Side-chain replacements in a minibinder against a Rheinheimera DUF3630 protein

The starting design is a 63-residue minibinder that lays two helices against a DUF3630 family protein from Rheinheimera. The structures and outcomes described here are all computed, and none has been checked by experiment.

Target: MSQPLQVTAFHVSTVYVNSGHVKKALAEQIPERLLLTPRVPATFADPFEPLKAWLQNINEFSQIQPEQGADWIQIRFYFQTQPFCLHYEHYSDCYWIDADSQASLVLLSQLAGFIASIEHNHRLSQP

Starting design: SEELERRLNEAFEEFFDLDAESRRVRREPDAGSPANMRRQAELKMMIIKVGKEIKELKKMLAQ

Modelled complex:
């Protein structure tokens, strides 16, 4: 019994933009946003469905509101009752998550750890 | 290479600054005005330019 190939194979590989990082290595490295790296190079002209499916398969994410334009994708969702937005931009081929509120910003490190944990568990769940 | 990684990080910083500004401009009360539309177009062009640089730097680092 082979499982279909995962269409939502994205995982966190970088957890913050490094701007201003140097000024205070005082121990708290609070991410400003999360960068996501697809496990397989993007082969879709439009990764909208894979991104949507990835979010929809995560029970801890709710109120998923997908939106797209000609060269971007923005999918809003909630994690621990706080709003976030998953972004894709075509010209850079970049995926990232922004916090949509100050309370969401405080949760970014927890979200990064959660995403890392589901990616690890996903890999281990292959019988 | 350290130099390519530094350039990529700088490009990411500029890209995300432009993206945030673009989203802010689109949400302003005058979003439909000619001046606002010109600003949106300018930001879009800058975002495309920096985005292409990011994509190229990512390719160079993957070699």
């Amino acid at each position: 019994m082979s499982q279909p190939l995962q269409v939502t194979a994205f995982h966190v590989s970088t957890v913050y933009v490094n701007s201003g990082h140097v000024k205070k290595a005082l121990a708290e490295q609070i991410p400003e946003r999360l960068l996501l790296t697809p496990r397989v190079p993007a082969t879709f002209a439009d990764p909208f469905e894979p991104l949507k499916a990835w979010l929809q398969n995560i029970n801890e994410f709710s109120q998923i509101q997908p939106e797209q334009g000609a060269d971007w994708i923005q999918i809003r969702f909630y994690f621990q009752t706080q709003p976030f937005c998953l972004h894709y931009e075509h010209y850079s081929d970049c995926y990232w998550i922004d916090a949509d509120s100050q309370a969401s910003l405080v949760l970014l490190s927890q979200l990064a750890g959660f995403i890392a944990s589901i990616e690890h568990n996903h890999r281990l769940s292959q019988p | 290479s350290e130099e390519l990684e530094r350039r990529l990080n700088e490009a990411f910083e500029e890209f995300f600054d432009l993206d945030a500004e673009s989203r802010r401009v689109r949400r302003e009360p005058d979003a439909g005005s000619p001046a606002n539309m010109r600003r949106q177009a300018e930001l879009k062009m800058m975002i495309i330019k920096v985005g292409k640089e990011i994509k190229e730097l990512k390719k160079m680092l993957a070699q």

On binder helix 1, F12 rests on target L35 and C94, F15 on target E89, S92 and W96, and F16 on target V17, R33, L35 and W96. Binder D19 and R23 both lie near target D98. Helix 2 runs along a target loop, with I48 and K52 against its Y91, and I54 and K55 against its S92. Binder K44 pairs with target D71, and binder K58 hydrogen-bonds to the backbone of target S92 and D93. Each trial makes replacements in the binder and is compared with the running best, initially this design.

1. D19→V and K44→H replace an aspartate close to the like charge of target D98 and a lysine salt-bridged to target D71. The predicted effect is neutral, and the start remains the running best. V19 finds no steady partner, and H44 only grazes D71. Relief of a repulsion may offset the loss of an ion pair, or neither may matter much.

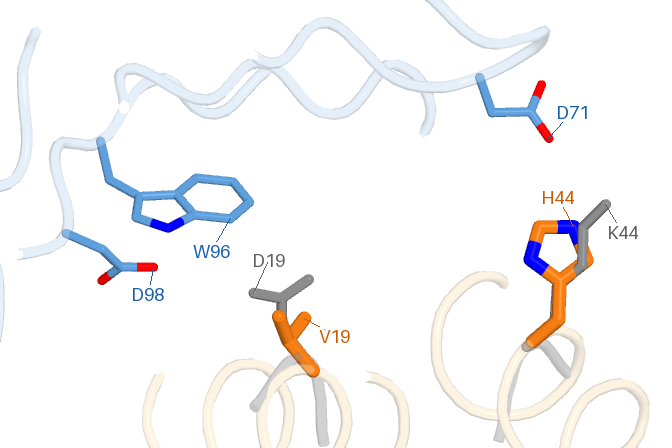
D19→V and K44→H near target D71, W96 and D98, with old side chains gray, new ones orange and target residues blue. The close-ups each come from a single predicted structure, whose polar contacts are dashed; only those that persist from model to model count as bonds in the text.

2. F15→H changes the ring lying on target E89, S92 and W96, while I54→Q changes a neighbor of target S92. The predicted effect is strongly negative. The variant has no reliable placement on the target, so its contacts cannot be read. Both replacements make a nonpolar contact more polar, and either could be responsible.

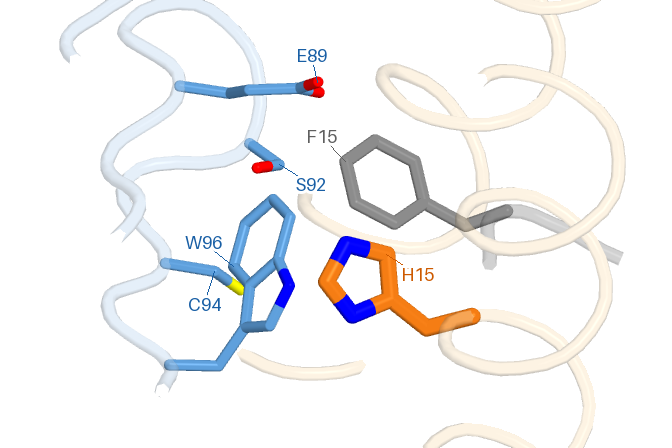
F15→H with target E89, S92, C94 and W96.

3. K58→Q alters only the lysine that hydrogen-bonds to the backbone of target S92 and D93. A large negative predicted effect follows, with no dependable binding pose. Glutamine can donate hydrogen bonds, but it is shorter and uncharged. The loop's backbone carbonyls probably favor the reach and positive charge of lysine.

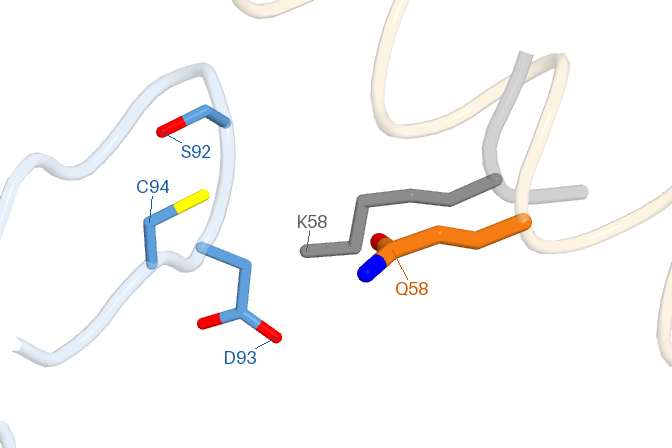
K58→Q beside target S92, D93 and C94.

4. E13→V replaces a glutamate that just brushes target N18, and I54→M replaces the isoleucine against target S92. Together they have a strongly negative predicted effect, leaving the binder's position uncertain. Valine is a weaker helix former than glutamate, and methionine is more flexible than isoleucine, but the two possible costs cannot be separated.

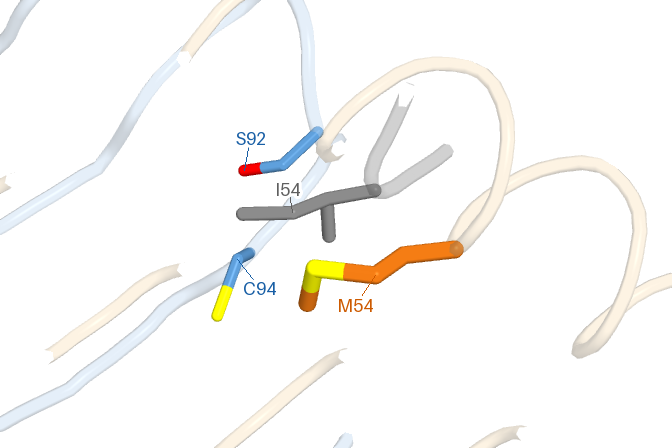
I54→M next to target S92 and C94.

5. I48→P and G51→Y both fall on helix 2, where the isoleucine leans on target Y91 and the glycine skims target Y91 and S92. The predicted effect is negative and large, and no trustworthy complex emerges. Proline interrupts a helix's backbone hydrogen bonds, and tyrosine may not fit where glycine lets the loop come close.

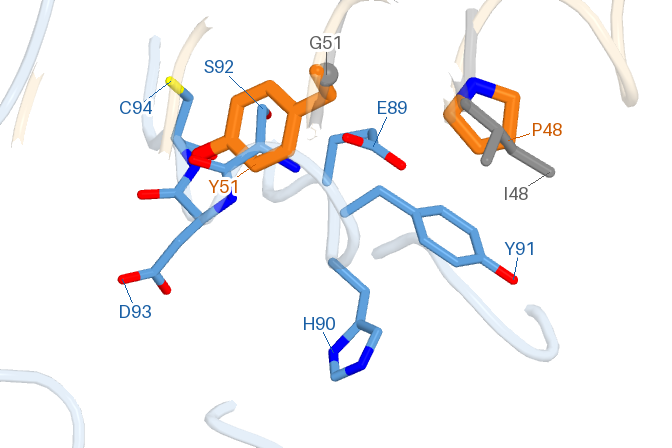
G51→Y and I48→P, laid onto the earlier design's pose, with target E89 through C94.

6. F15→S takes the ring away from target E89, S92 and W96, and R23→L removes the arginine paired with target D98. Here the predicted effect is sharply negative, with no convincing pose. Serine is probably too small to cover the tryptophan, although the lost salt bridge could also contribute.

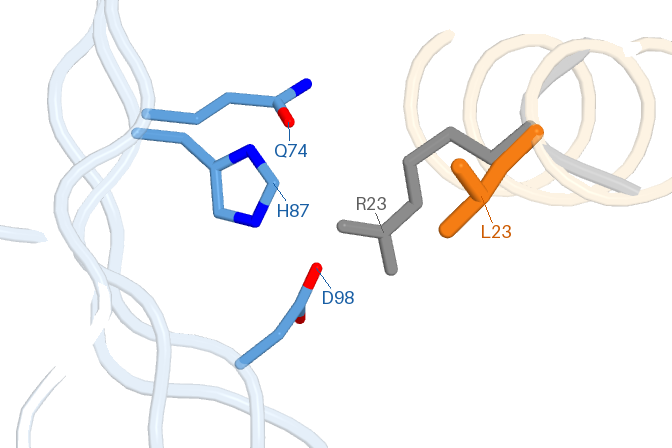
R23→L, laid onto the earlier design's pose, near target Q74, H87 and D98.

7. F15→K puts a positive charge in place of the ring on target E89, S92 and W96, and K44→D reverses the charge facing target D71. The predicted effect is negative. K15 forms a salt bridge with E89 and still lies on W96, but D44 has no lasting contact. Binder K52 and I54 slip off the target loop, while binder K55 gains a bond to the backbone of target H90. The new bonds apparently do not repay these losses.

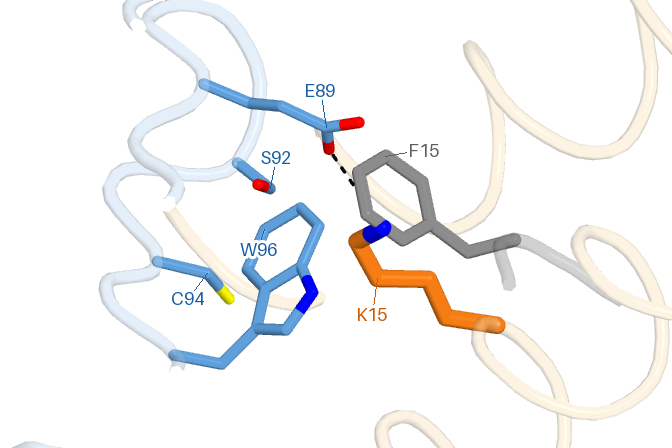
F15→K among target E89, S92, C94 and W96.

8. N9→Q lengthens a residue with no steady target contact, and I48→L reshapes the one against target Y91. The pair has a strongly negative predicted effect and yields no reliable pose. Both replacements are conservative, and the contacts do not explain so large a loss. The branching of isoleucine may matter beside Y91, but that is not tested alone.

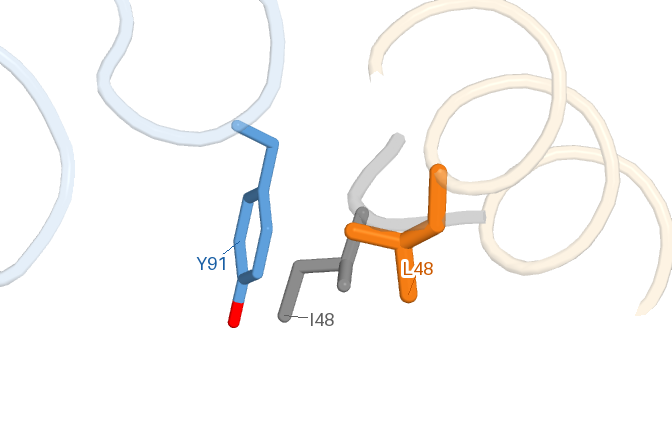
I48→L beside target Y91.

9. F15→E, by itself, swaps the ring on target E89, S92 and W96 for an acid. This gives a negative predicted effect. E15 still touches E89 and W96 and hydrogen-bonds to S92, while binder R26 gains contacts with target W72 and Q74. However, the new carboxylate sits near that of E89, and repulsion together with poorer nonpolar cover likely outweighs the gains.

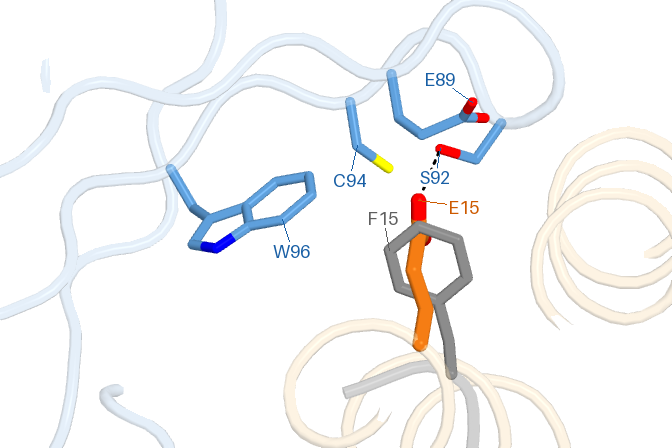
F15→E with target E89, S92, C94 and W96.

10. N9→A shortens a residue with no regular target partner, and F15→L puts an aliphatic group in place of the ring on target E89, S92 and W96. The predicted effect is about neutral, so neither is kept. A9 makes no steady contact, and L15 settles on target C94 and W96. Binder D19 gains a hydrogen bond to target H87, while binder K58 loses its bond to target S92. At least alongside A9, a medium-sized nonpolar side chain seems able to stand in for the ring.

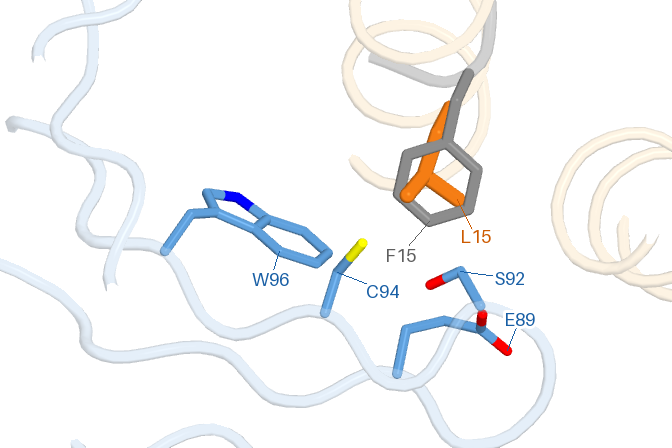
F15→L against target E89, S92, C94 and W96.

11. N9→A, again at a position without steady contact, is combined with F12→L, which replaces the ring on target L35 and C94. The predicted effect is positive, and both enter the running best. A9 still has no steady partner, and L12 only brushes L35 and C94, so added contact does not explain the gain. Alanine may stabilize the helix, or the smaller leucine may let it seat more easily.

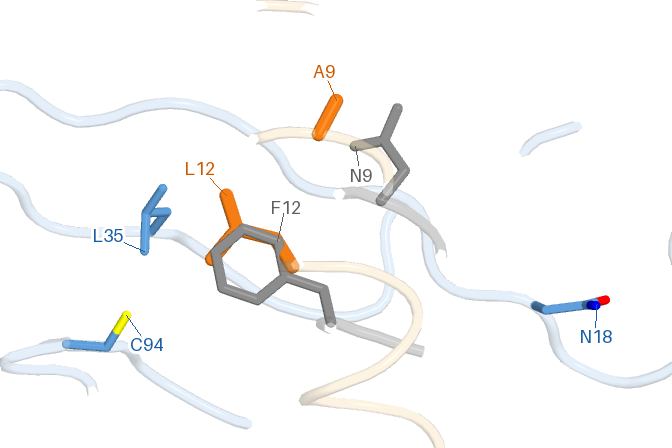
F12→L and N9→A near target N18, L35 and C94.

12. D19→Y exchanges the aspartate near target D98 for a large, uncharged ring. With a positive predicted effect, it is carried forward. Y19 lies against target H87, E89 and W96 and hydrogen-bonds to target Q74 and H87. Tyrosine seems suited to this mixed strand surface, offering a ring for packing and a hydroxyl for the polar groups. Valine also removed the charge in trial 1 without a gain, which suggests that the new contacts matter, although that trial changed K44 too.

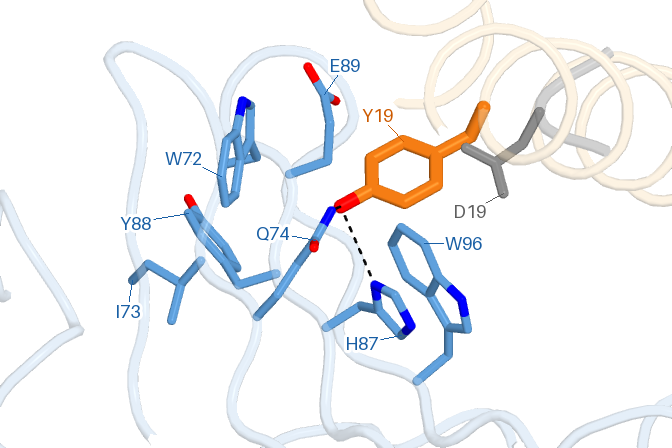
D19→Y with target W72, I73, Q74, H87, Y88, E89 and W96.

13. I54→E replaces the isoleucine on target S92, and K55→S replaces a lysine that now only skims target H90 through D93. The predicted effect is strongly negative. E54 makes slight contact with target S92 and C94, S55 has no steady partner, and binder K52 leaves target Y91. Helix 2 appears to loosen from the loop, perhaps helped by a shift toward negative charge near target D93.

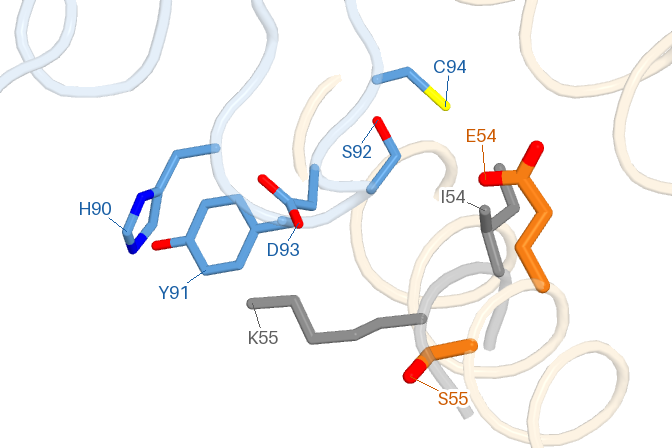
I54→E and K55→S along target H90 through C94.

14. F15→W enlarges the ring on target E89, S92 and W96, and R23→H replaces an arginine now close to the like charge of target R76. The result is a large negative predicted effect. W15 keeps the same neighbors, and H23 hardly reaches target Q74. Binder Y19, however, loses its hydrogen bonds to target Q74 and H87 and its packing on H87. The bulkier ring one turn away may displace it, though H23 could as well.

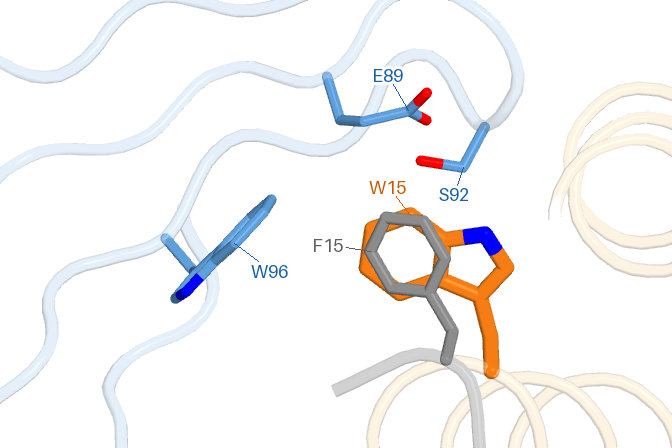
F15→W against target E89, S92 and W96.

15. G51→I adds bulk where the glycine just meets target Y91 and S92, and K58→L removes the lysine bonded to the backbone of target S92 and D93. Their predicted effect is strongly negative, and the binder has no credible placement. Leucine's side chain cannot make those hydrogen bonds, which fits trial 3, and isoleucine may also crowd the loop.

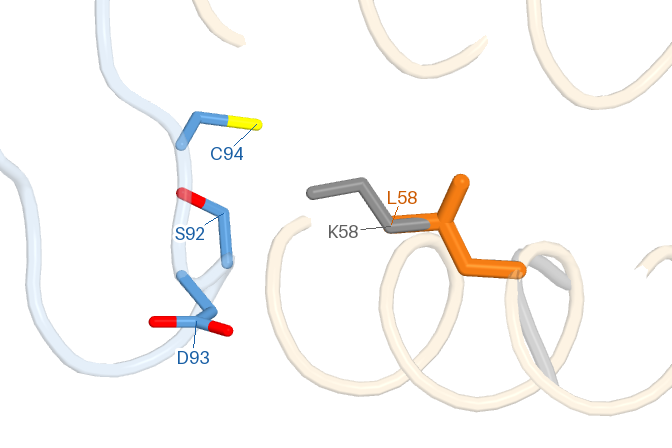
K58→L, laid onto the earlier design's pose, beside target S92, D93 and C94.

16. R23→T shortens the arginine near target R76, and K52→A trims the lysine lying on target Y91. The predicted effect is positive, and the running best takes both. T23 hydrogen-bonds to target Q74, and binder R27 now bonds to Q74 and forms a salt bridge with target E67. A52 barely reaches Y91, but binder K44 now rests against that ring. A small, neutral residue at 23 plausibly eases repulsion and makes room for R27, though the share due to A52 is unknown.

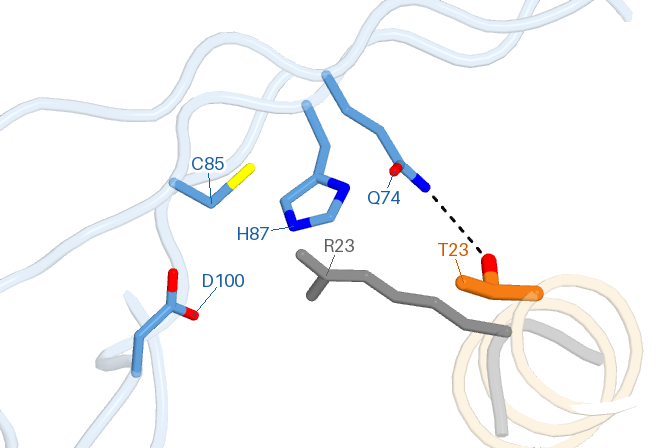
R23→T with target Q74, C85, H87 and D100.

17. A9→G and E13→L change residues facing target V17, which the alanine grazes and the glutamate rests on. The predicted effect is neutral, and neither is retained. G9 has no steady contact, L13 takes over the packing on V17, and binder K55 picks up target D93. Any benefit from leucine's nonpolar surface may be offset by glycine's low helix propensity.

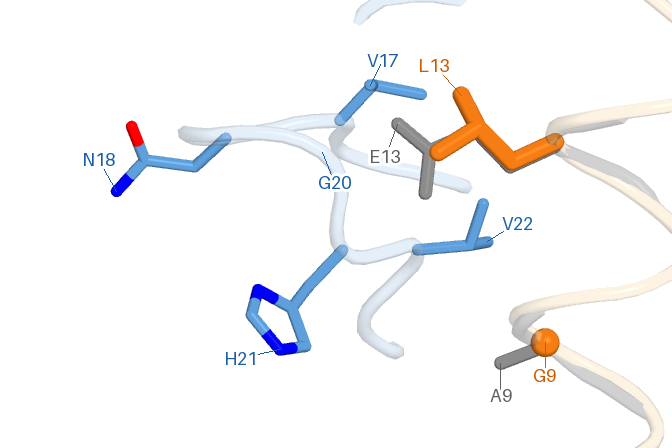
E13→L and A9→G near target V17, N18, G20, H21 and V22.

18. D17→Y replaces a binder aspartate that has no steady target contact. The running best stands, as the predicted effect is negligible. Y17 finds no partner either, and a large ring presumably adds little where it does not engage the target.

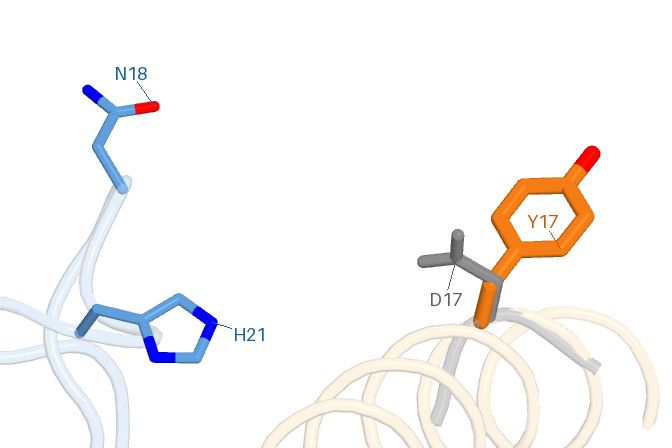
D17→Y near target N18 and H21.

19. Y19→S removes the ring that contacts target Q74, H87, E89 and W96, and T23→R replaces the threonine bonded to target Q74. The predicted effect is negative, so neither is kept. S19 retains only the contact with W96. R23 lies on target Q74 and C85 and pairs with target D100, but it again approaches target R76. Binder R26 takes over from R27 in bonding to Q74. The new salt bridge apparently cannot make up for the missing ring and the renewed repulsion.

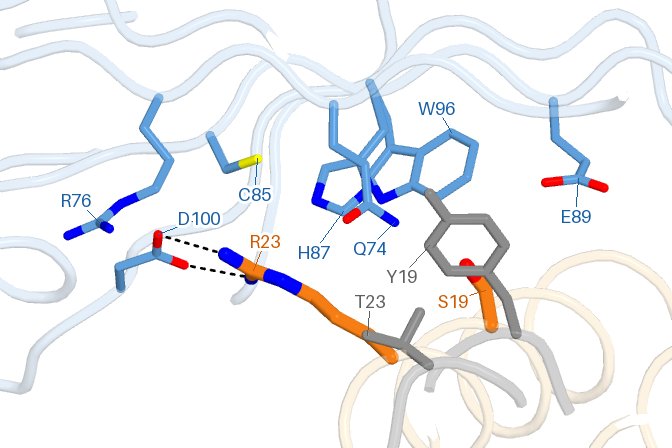
Y19→S and T23→R with target Q74, R76, C85, H87, E89, W96 and D100.

The overall best is the design from trial 16, which carries N9→A, F12→L, D19→Y, R23→T and K52→A. Its predicted interface is confident and far better than that of the start.

Final design: SEELERRLAEALEEFFDLYAESTRVRREPDAGSPANMRRQAELKMMIIKVGAEIKELKKMLAQ

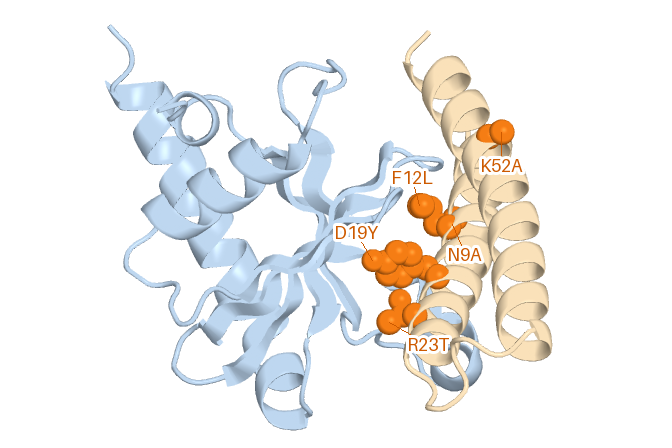
The final complex, with the target pale blue, the binder pale orange and side chains that differ from the start as orange spheres.

On helix 1, the predictions favor covering target W96 with binder F15, F16 and Y19. Position 15 suits phenylalanine, with leucine tolerated, while variants with a charged, polar or larger residue there fare worse. Position 19 suits tyrosine, which packs on the strand surface and bonds to target Q74 and H87. Beyond it, the favored arrangement has a small polar residue at 23, where arginine can approach target R76, with binder R26 and R27 pairing with target E67. Position 12 does not need a ring, and one at 17 adds nothing.

On helix 2, the predictions favor lysine at 58 for the backbone of target S92 and D93. They also favor leaving binder I48, G51, I54 and K55 in place along the loop, although these were only changed in pairs. Binder K44 complements target D71 and Y91, and position 52 can be small. The changes to avoid are an acid facing target E89, loss of the lysine at 58 and, less certainly, proline at 48 or bulk at 51.